# Antibody Fv variants against a Leuconostoc helix-turn-helix protein

Target, a helix-turn-helix motif-containing protein from Leuconostoc: MEIVNRVQHYRKQANLTQEKLAQLAHVSRKTINSLEHGHYTPSLLLALQISKILNLDINVIFSIKE

Starting antibody Fv: VH: EVQLVQSGAEVKKPGSSVKVSCKASGGSFSDSIFSWVRQAPGQGLEWMGGINLLIDTANYAQKFQGRVTITADESTSTAYMELSSLRSEDTAVYYCARQGLWYTENNEDSWGQGTLVTVSS VL: NFMLTQPHSVSESPGKTVTISCTRSSGSIGSFYVYWYQQRPGSAPTTVIYRGSNRPSGVPDRFSGSIDSSSNSASLTISGLKTEDEADYYCQSRGEAPATFVFGGGTKLTVL

Binder residues carry the prefix H: (heavy chain) or L: (light chain), and unprefixed residues belong to the target. Numbering runs sequentially along each chain. All structures and binding effects are computed predictions, not measurements.

The site comprises helical residues H9, Y10, Q13, A14, L24, S51 to L54 and V60, together with loop residues L16 and N55 to D57. Each variant adds one mutation to the running best, initially the starting design, and only predicted improvements are carried forward.

## 1. H:L101Y

In CDR-H3, H:L101 rests against N55. The H:L101Y variant is predicted to bind much less strongly. No reliable complex emerges, so the new contacts are unknown; a rigid phenol ring may fit poorly where leucine sits.

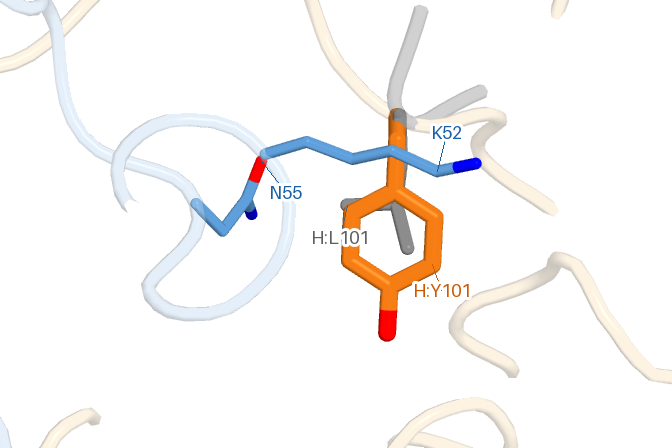
H:L101Y near K52 and N55, with the old side chain gray, the new one orange and target residues blue. These views use one predicted model apiece and draw its polar contacts as dashes; only those that persist from model to model count as bonds in the text.

## 2. H:L101V

Valine shortens the same leucine beside N55. Relative to the running best, H:L101V is predicted to make the Fv a poorer binder. The valine touches K52 instead, which suggests that it lacks the reach to cover N55.

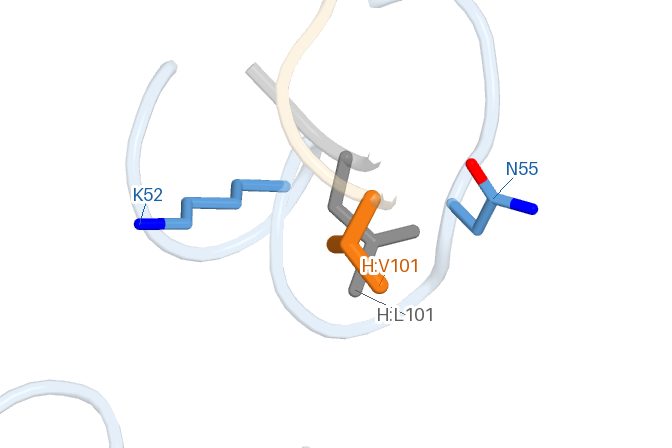
H:L101V with target K52 and N55.

## 3. L:S31D

L:S31, in CDR-L1, only grazes L56 and V60. The modelled grip of the L:S31D variant loosens sharply. Its placement on the target is uncertain, but a carboxylate may be costly to desolvate beside these nonpolar residues.

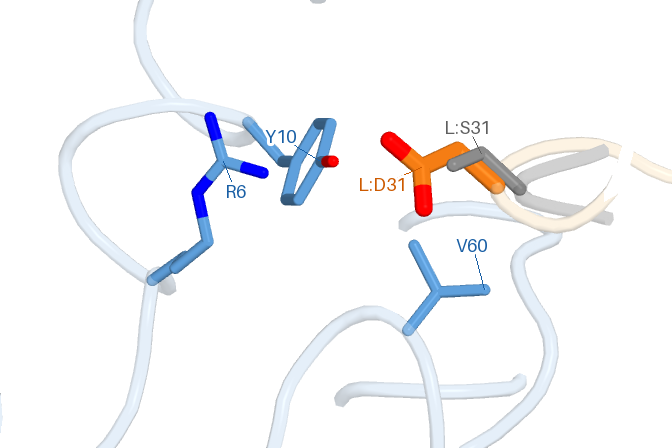
L:S31D with target R6, Y10 and V60.

## 4. H:I55K

H:I55, in CDR-H2, lies against L16. With H:I55K, predicted binding goes down steeply. No dependable bound arrangement is found, plausibly because lysine brings a charge into a leucine-rich patch.

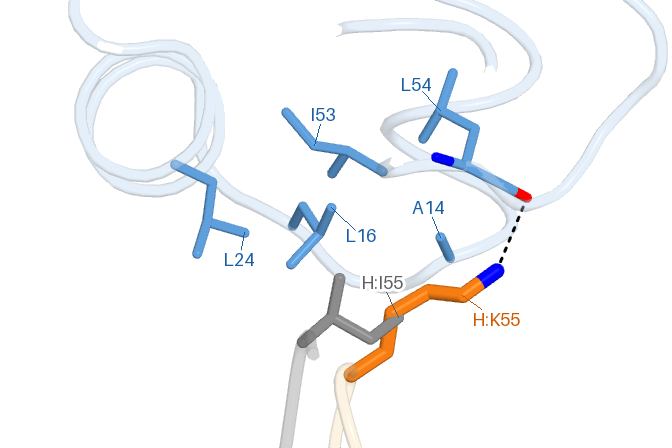
H:I55K with target A14, L16, L24, I53 and L54.

## 5. L:R94F

L:R94, in CDR-L3, makes marginal contact with L54 and L56. The L:R94F variant is expected to bind far less strongly. It cannot be positioned with confidence. Phenylalanine lacks arginine's charge, flexibility and hydrogen-bond donors, any of which may matter here.

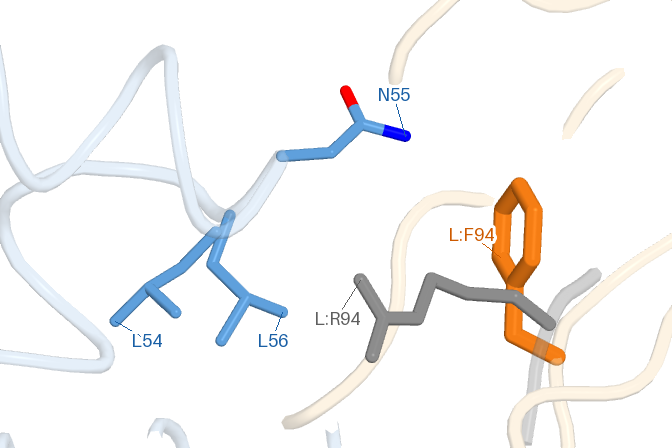
L:R94F, laid onto the earlier design's pose, with target L54, N55 and L56.

## 6. H:I33Y

H:I33, in CDR-H1, brushes N55. Relative to the running best, H:I33Y is expected to give a much poorer binder. The structure of this complex is uncertain, though the larger ring may crowd the space around N55.

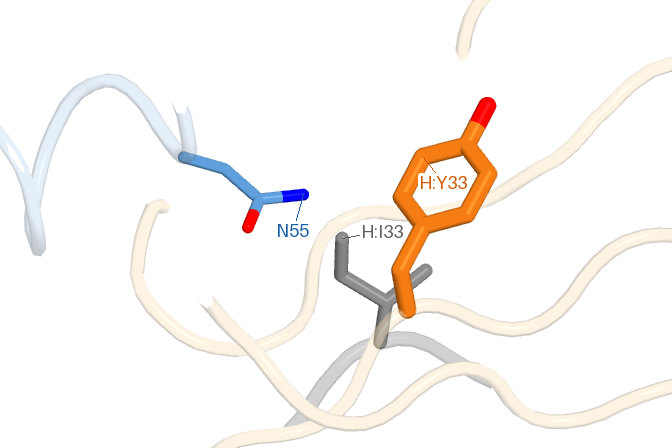
H:I33Y with target N55.

## 7. L:R94T

Threonine replaces the arginine that skims L54 and L56. The computed grip of the L:R94T variant loosens. Threonine makes no lasting target contact, and nearby L:E96 loses its hydrogen bond to H9. The long arginine may both reach the target and help position CDR-L3.

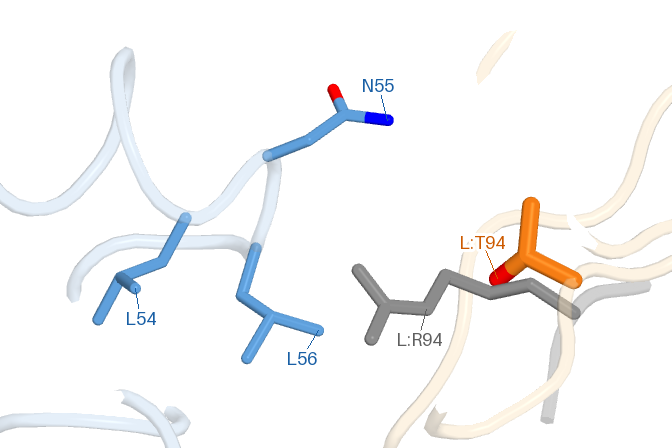
L:R94T with target L54, N55 and L56.

## 8. H:L54V

H:L54, in CDR-H2, presses against K52 and I53. With H:L54V, predicted binding falls markedly. No trustworthy complex results. Valine is also hydrophobic, so the likely problem is its shorter reach or its branching close to the backbone.

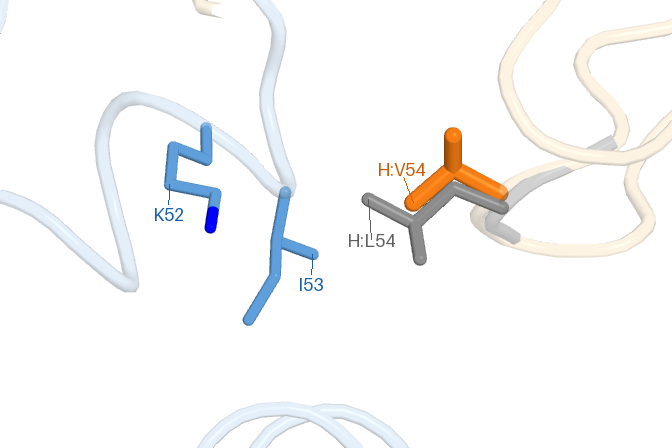
H:L54V with target K52 and I53.

## 9. H:I55T

A smaller, polar residue replaces the isoleucine against L16. The H:I55T variant is predicted to bind less strongly. Threonine touches L16, L24 and I53, and L:E96 gains a salt bridge to R6, so the contacts alone do not explain the loss. A hydroxyl may be poorly accommodated on this nonpolar surface.

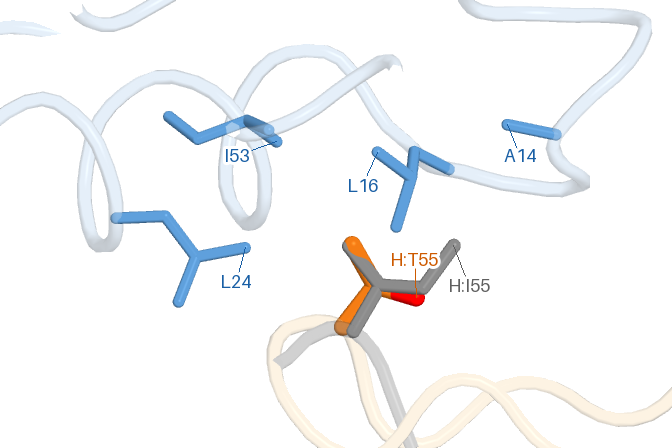
H:I55T with target A14, L16, L24 and I53.

## 10. L:Y33F

L:Y33, in CDR-L1, lies across L56 and D57 and hydrogen-bonds to the D57 backbone. Relative to the running best, L:Y33F is predicted to give a roughly equivalent binder. Phenylalanine keeps the packing without the hydrogen bond, suggesting that the ring matters more than the hydroxyl. Tyrosine is retained.

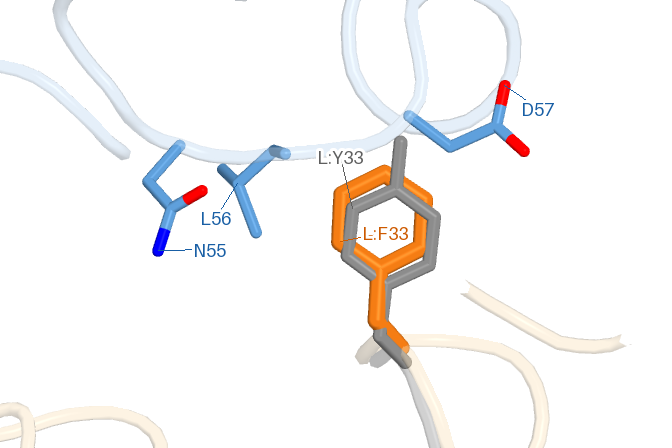
L:Y33F with target N55, L56 and D57.

## 11. H:L101W

Tryptophan replaces the leucine that covers N55. The modelled grip of the H:L101W variant loosens. The indole touches S51, K52 and N55, while H:Y103 takes over from H:W102 against K52. Broader contact brings no benefit, and because tryptophan costs less than the smaller tyrosine, shape probably matters more than size alone.

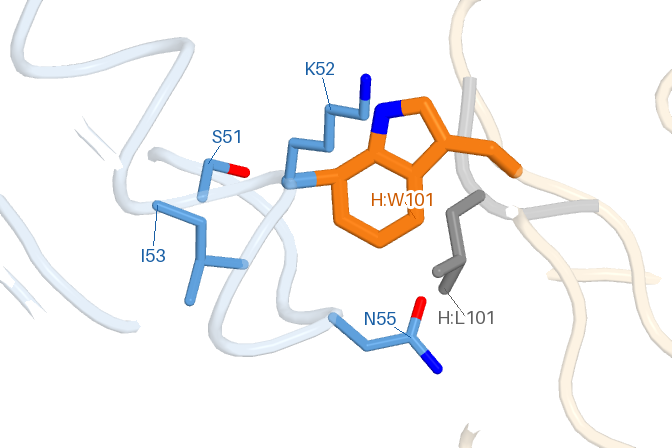
H:L101W with target S51, K52, I53 and N55.

## 12. H:W102S

H:W102, in CDR-H3, leans on K52. With H:W102S, predicted binding goes up, and the variant becomes the running best. Serine scarcely reaches K52, but H:Y103 now settles against it. The same handover occurs with H:L101W, so the gain may owe more to removing bulk from the loop than to the tyrosine contact.

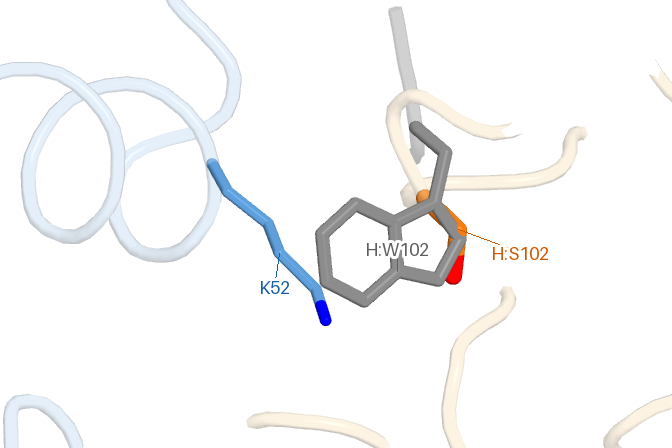
H:W102S with target K52.

## 13. H:N52H

H:N52, in CDR-H2, has no persistent target contact. The H:N52H variant is predicted to bind more strongly, and the mutation joins H:W102S in the running best.

Histidine hydrogen-bonds to the I53 backbone. Elsewhere, H:I33 closes onto N55 and L:R94 forms hydrogen bonds to the backbone of L54 and N55, while H:Y103 loses its packing against K52 and L:E96 loses a hydrogen bond to Q13. The imidazole may span a gap that asparagine cannot, seating both chains more closely along I53 to N55.

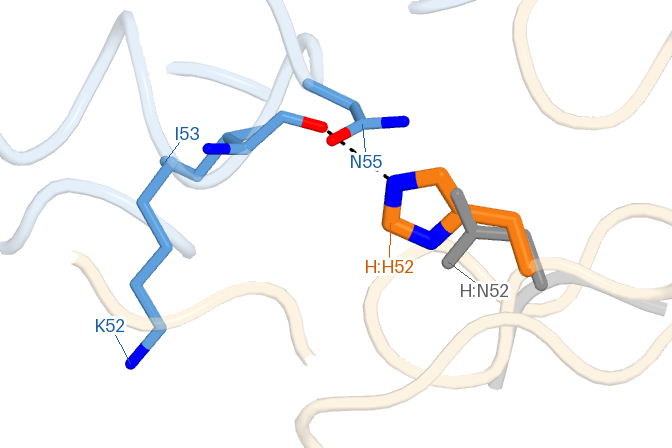
H:N52H with target K52, I53 and N55.

## 14. L:S31L

Leucine replaces the serine at the edge of L56 and V60. Relative to the running best, L:S31L is expected to give about as good a binder, and serine stays. Leucine sits against V60 with no evident gain. This tolerance of bulk suggests that charge is the difficulty with aspartate here.

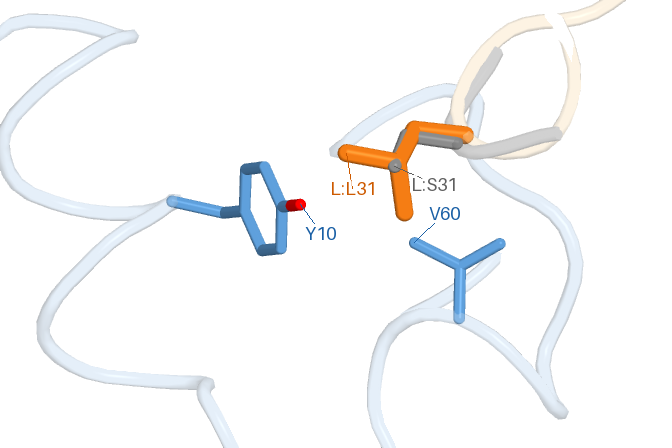
L:S31L with target Y10 and V60.

## 15. L:G95D

L:G95, in CDR-L3, makes no sustained contact with the target. The computed grip of the L:G95D variant loosens greatly, and glycine stays. Aspartate makes no sustained contact either. Although L:A97 now touches Q13, L:R94 loses its backbone hydrogen bonds to L54 and N55 and its packing against L56. Glycine probably permits the loop shape that presents the arginine.

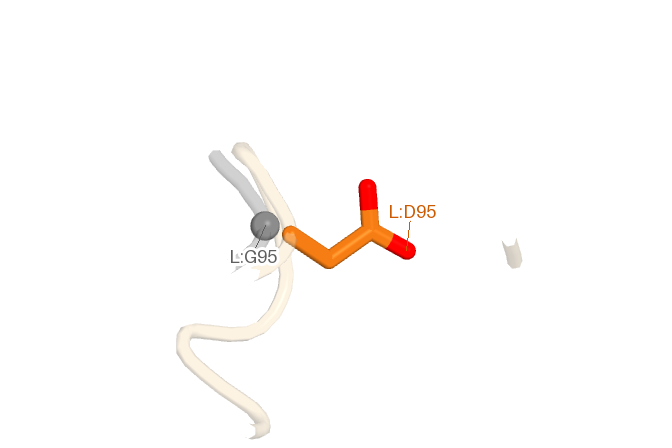
L:G95D, with no target residue close enough to be drawn.

## 16. H:G100A

H:G100, in CDR-H3, has no stable target contact. With H:G100A, predicted binding goes up, and the variant becomes the running best. Alanine also stays off the target, but L:R51 in CDR-L2 gains a hydrogen bond to N55 while H:Y103 loses one to S51. The effect appears indirect, perhaps because the methyl group restricts the loop to a favorable shape.

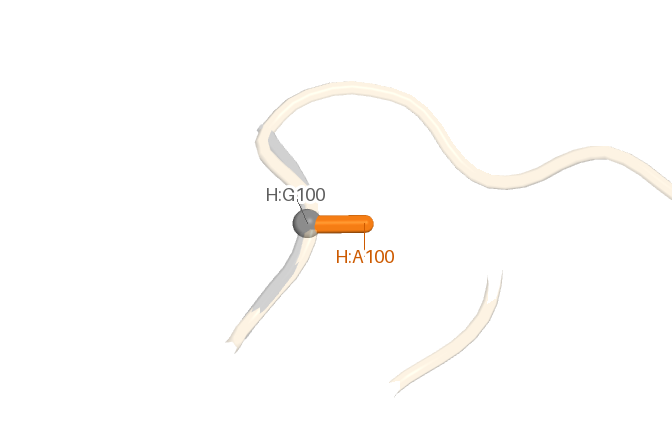
H:G100A, with no target residue near enough to be shown.

## The overall best design

The best design combines H:W102S, H:N52H and H:G100A. It is predicted to bind far more strongly than the starting design, and its interface is modelled with confidence.

Final sequence: VH: EVQLVQSGAEVKKPGSSVKVSCKASGGSFSDSIFSWVRQAPGQGLEWMGGIHLLIDTANYAQKFQGRVTITADESTSTAYMELSSLRSEDTAVYYCARQALSYTENNEDSWGQGTLVTVSS VL: NFMLTQPHSVSESPGKTVTISCTRSSGSIGSFYVYWYQQRPGSAPTTVIYRGSNRPSGVPDRFSGSIDSSSNSASLTISGLKTEDEADYYCQSRGEAPATFVFGGGTKLTVL

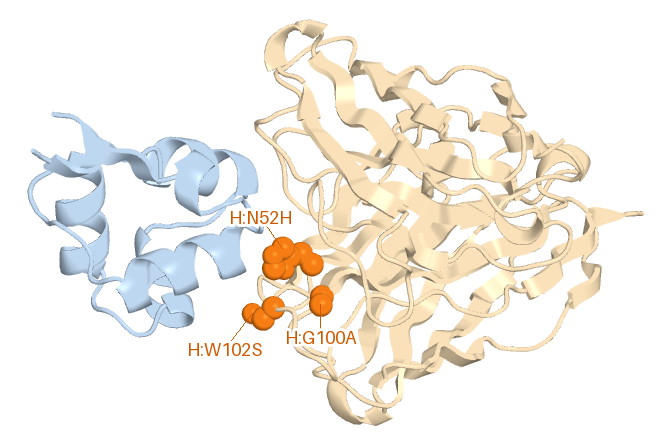
The whole final complex, with the target pale blue, the binder pale orange and side chains that differ from the start as orange spheres.

## What the target wants from a binder

The predictions favor a binder that follows the K52 to D57 stretch, pairing hydrogen bonds to its backbone with closely fitted nonpolar side chains. Histidine at H:52 and arginine at L:94 engage the backbone from I53 to N55. Leucines at H:54 and H:101 cover K52, I53 and N55, isoleucine at H:33 also meets N55, and isoleucine at H:55 suits the L16 and L24 patch. At L:33, either tyrosine or phenylalanine serves against L56 and D57.

Around this core, H:D31 forms a salt bridge with K52, L:F32 contacts Y10 and L56, L:R51 hydrogen-bonds to N55, L:E96 engages H9 and Q13, and L:P98 touches A14. No variant tests these positions.

Residues with little direct contact also count: the predictions favor alanine at H:100, serine at H:102 and glycine at L:95. They disfavor charged or polar residues at H:55, aspartate at L:31 or L:95, valine in place of either interface leucine, threonine at L:94, and aromatic rings at H:33, H:101 or L:94. Added contacts alone are a poor guide to predicted binding, which seems to depend more on side-chain fit and on loops that hold the contacting residues in place.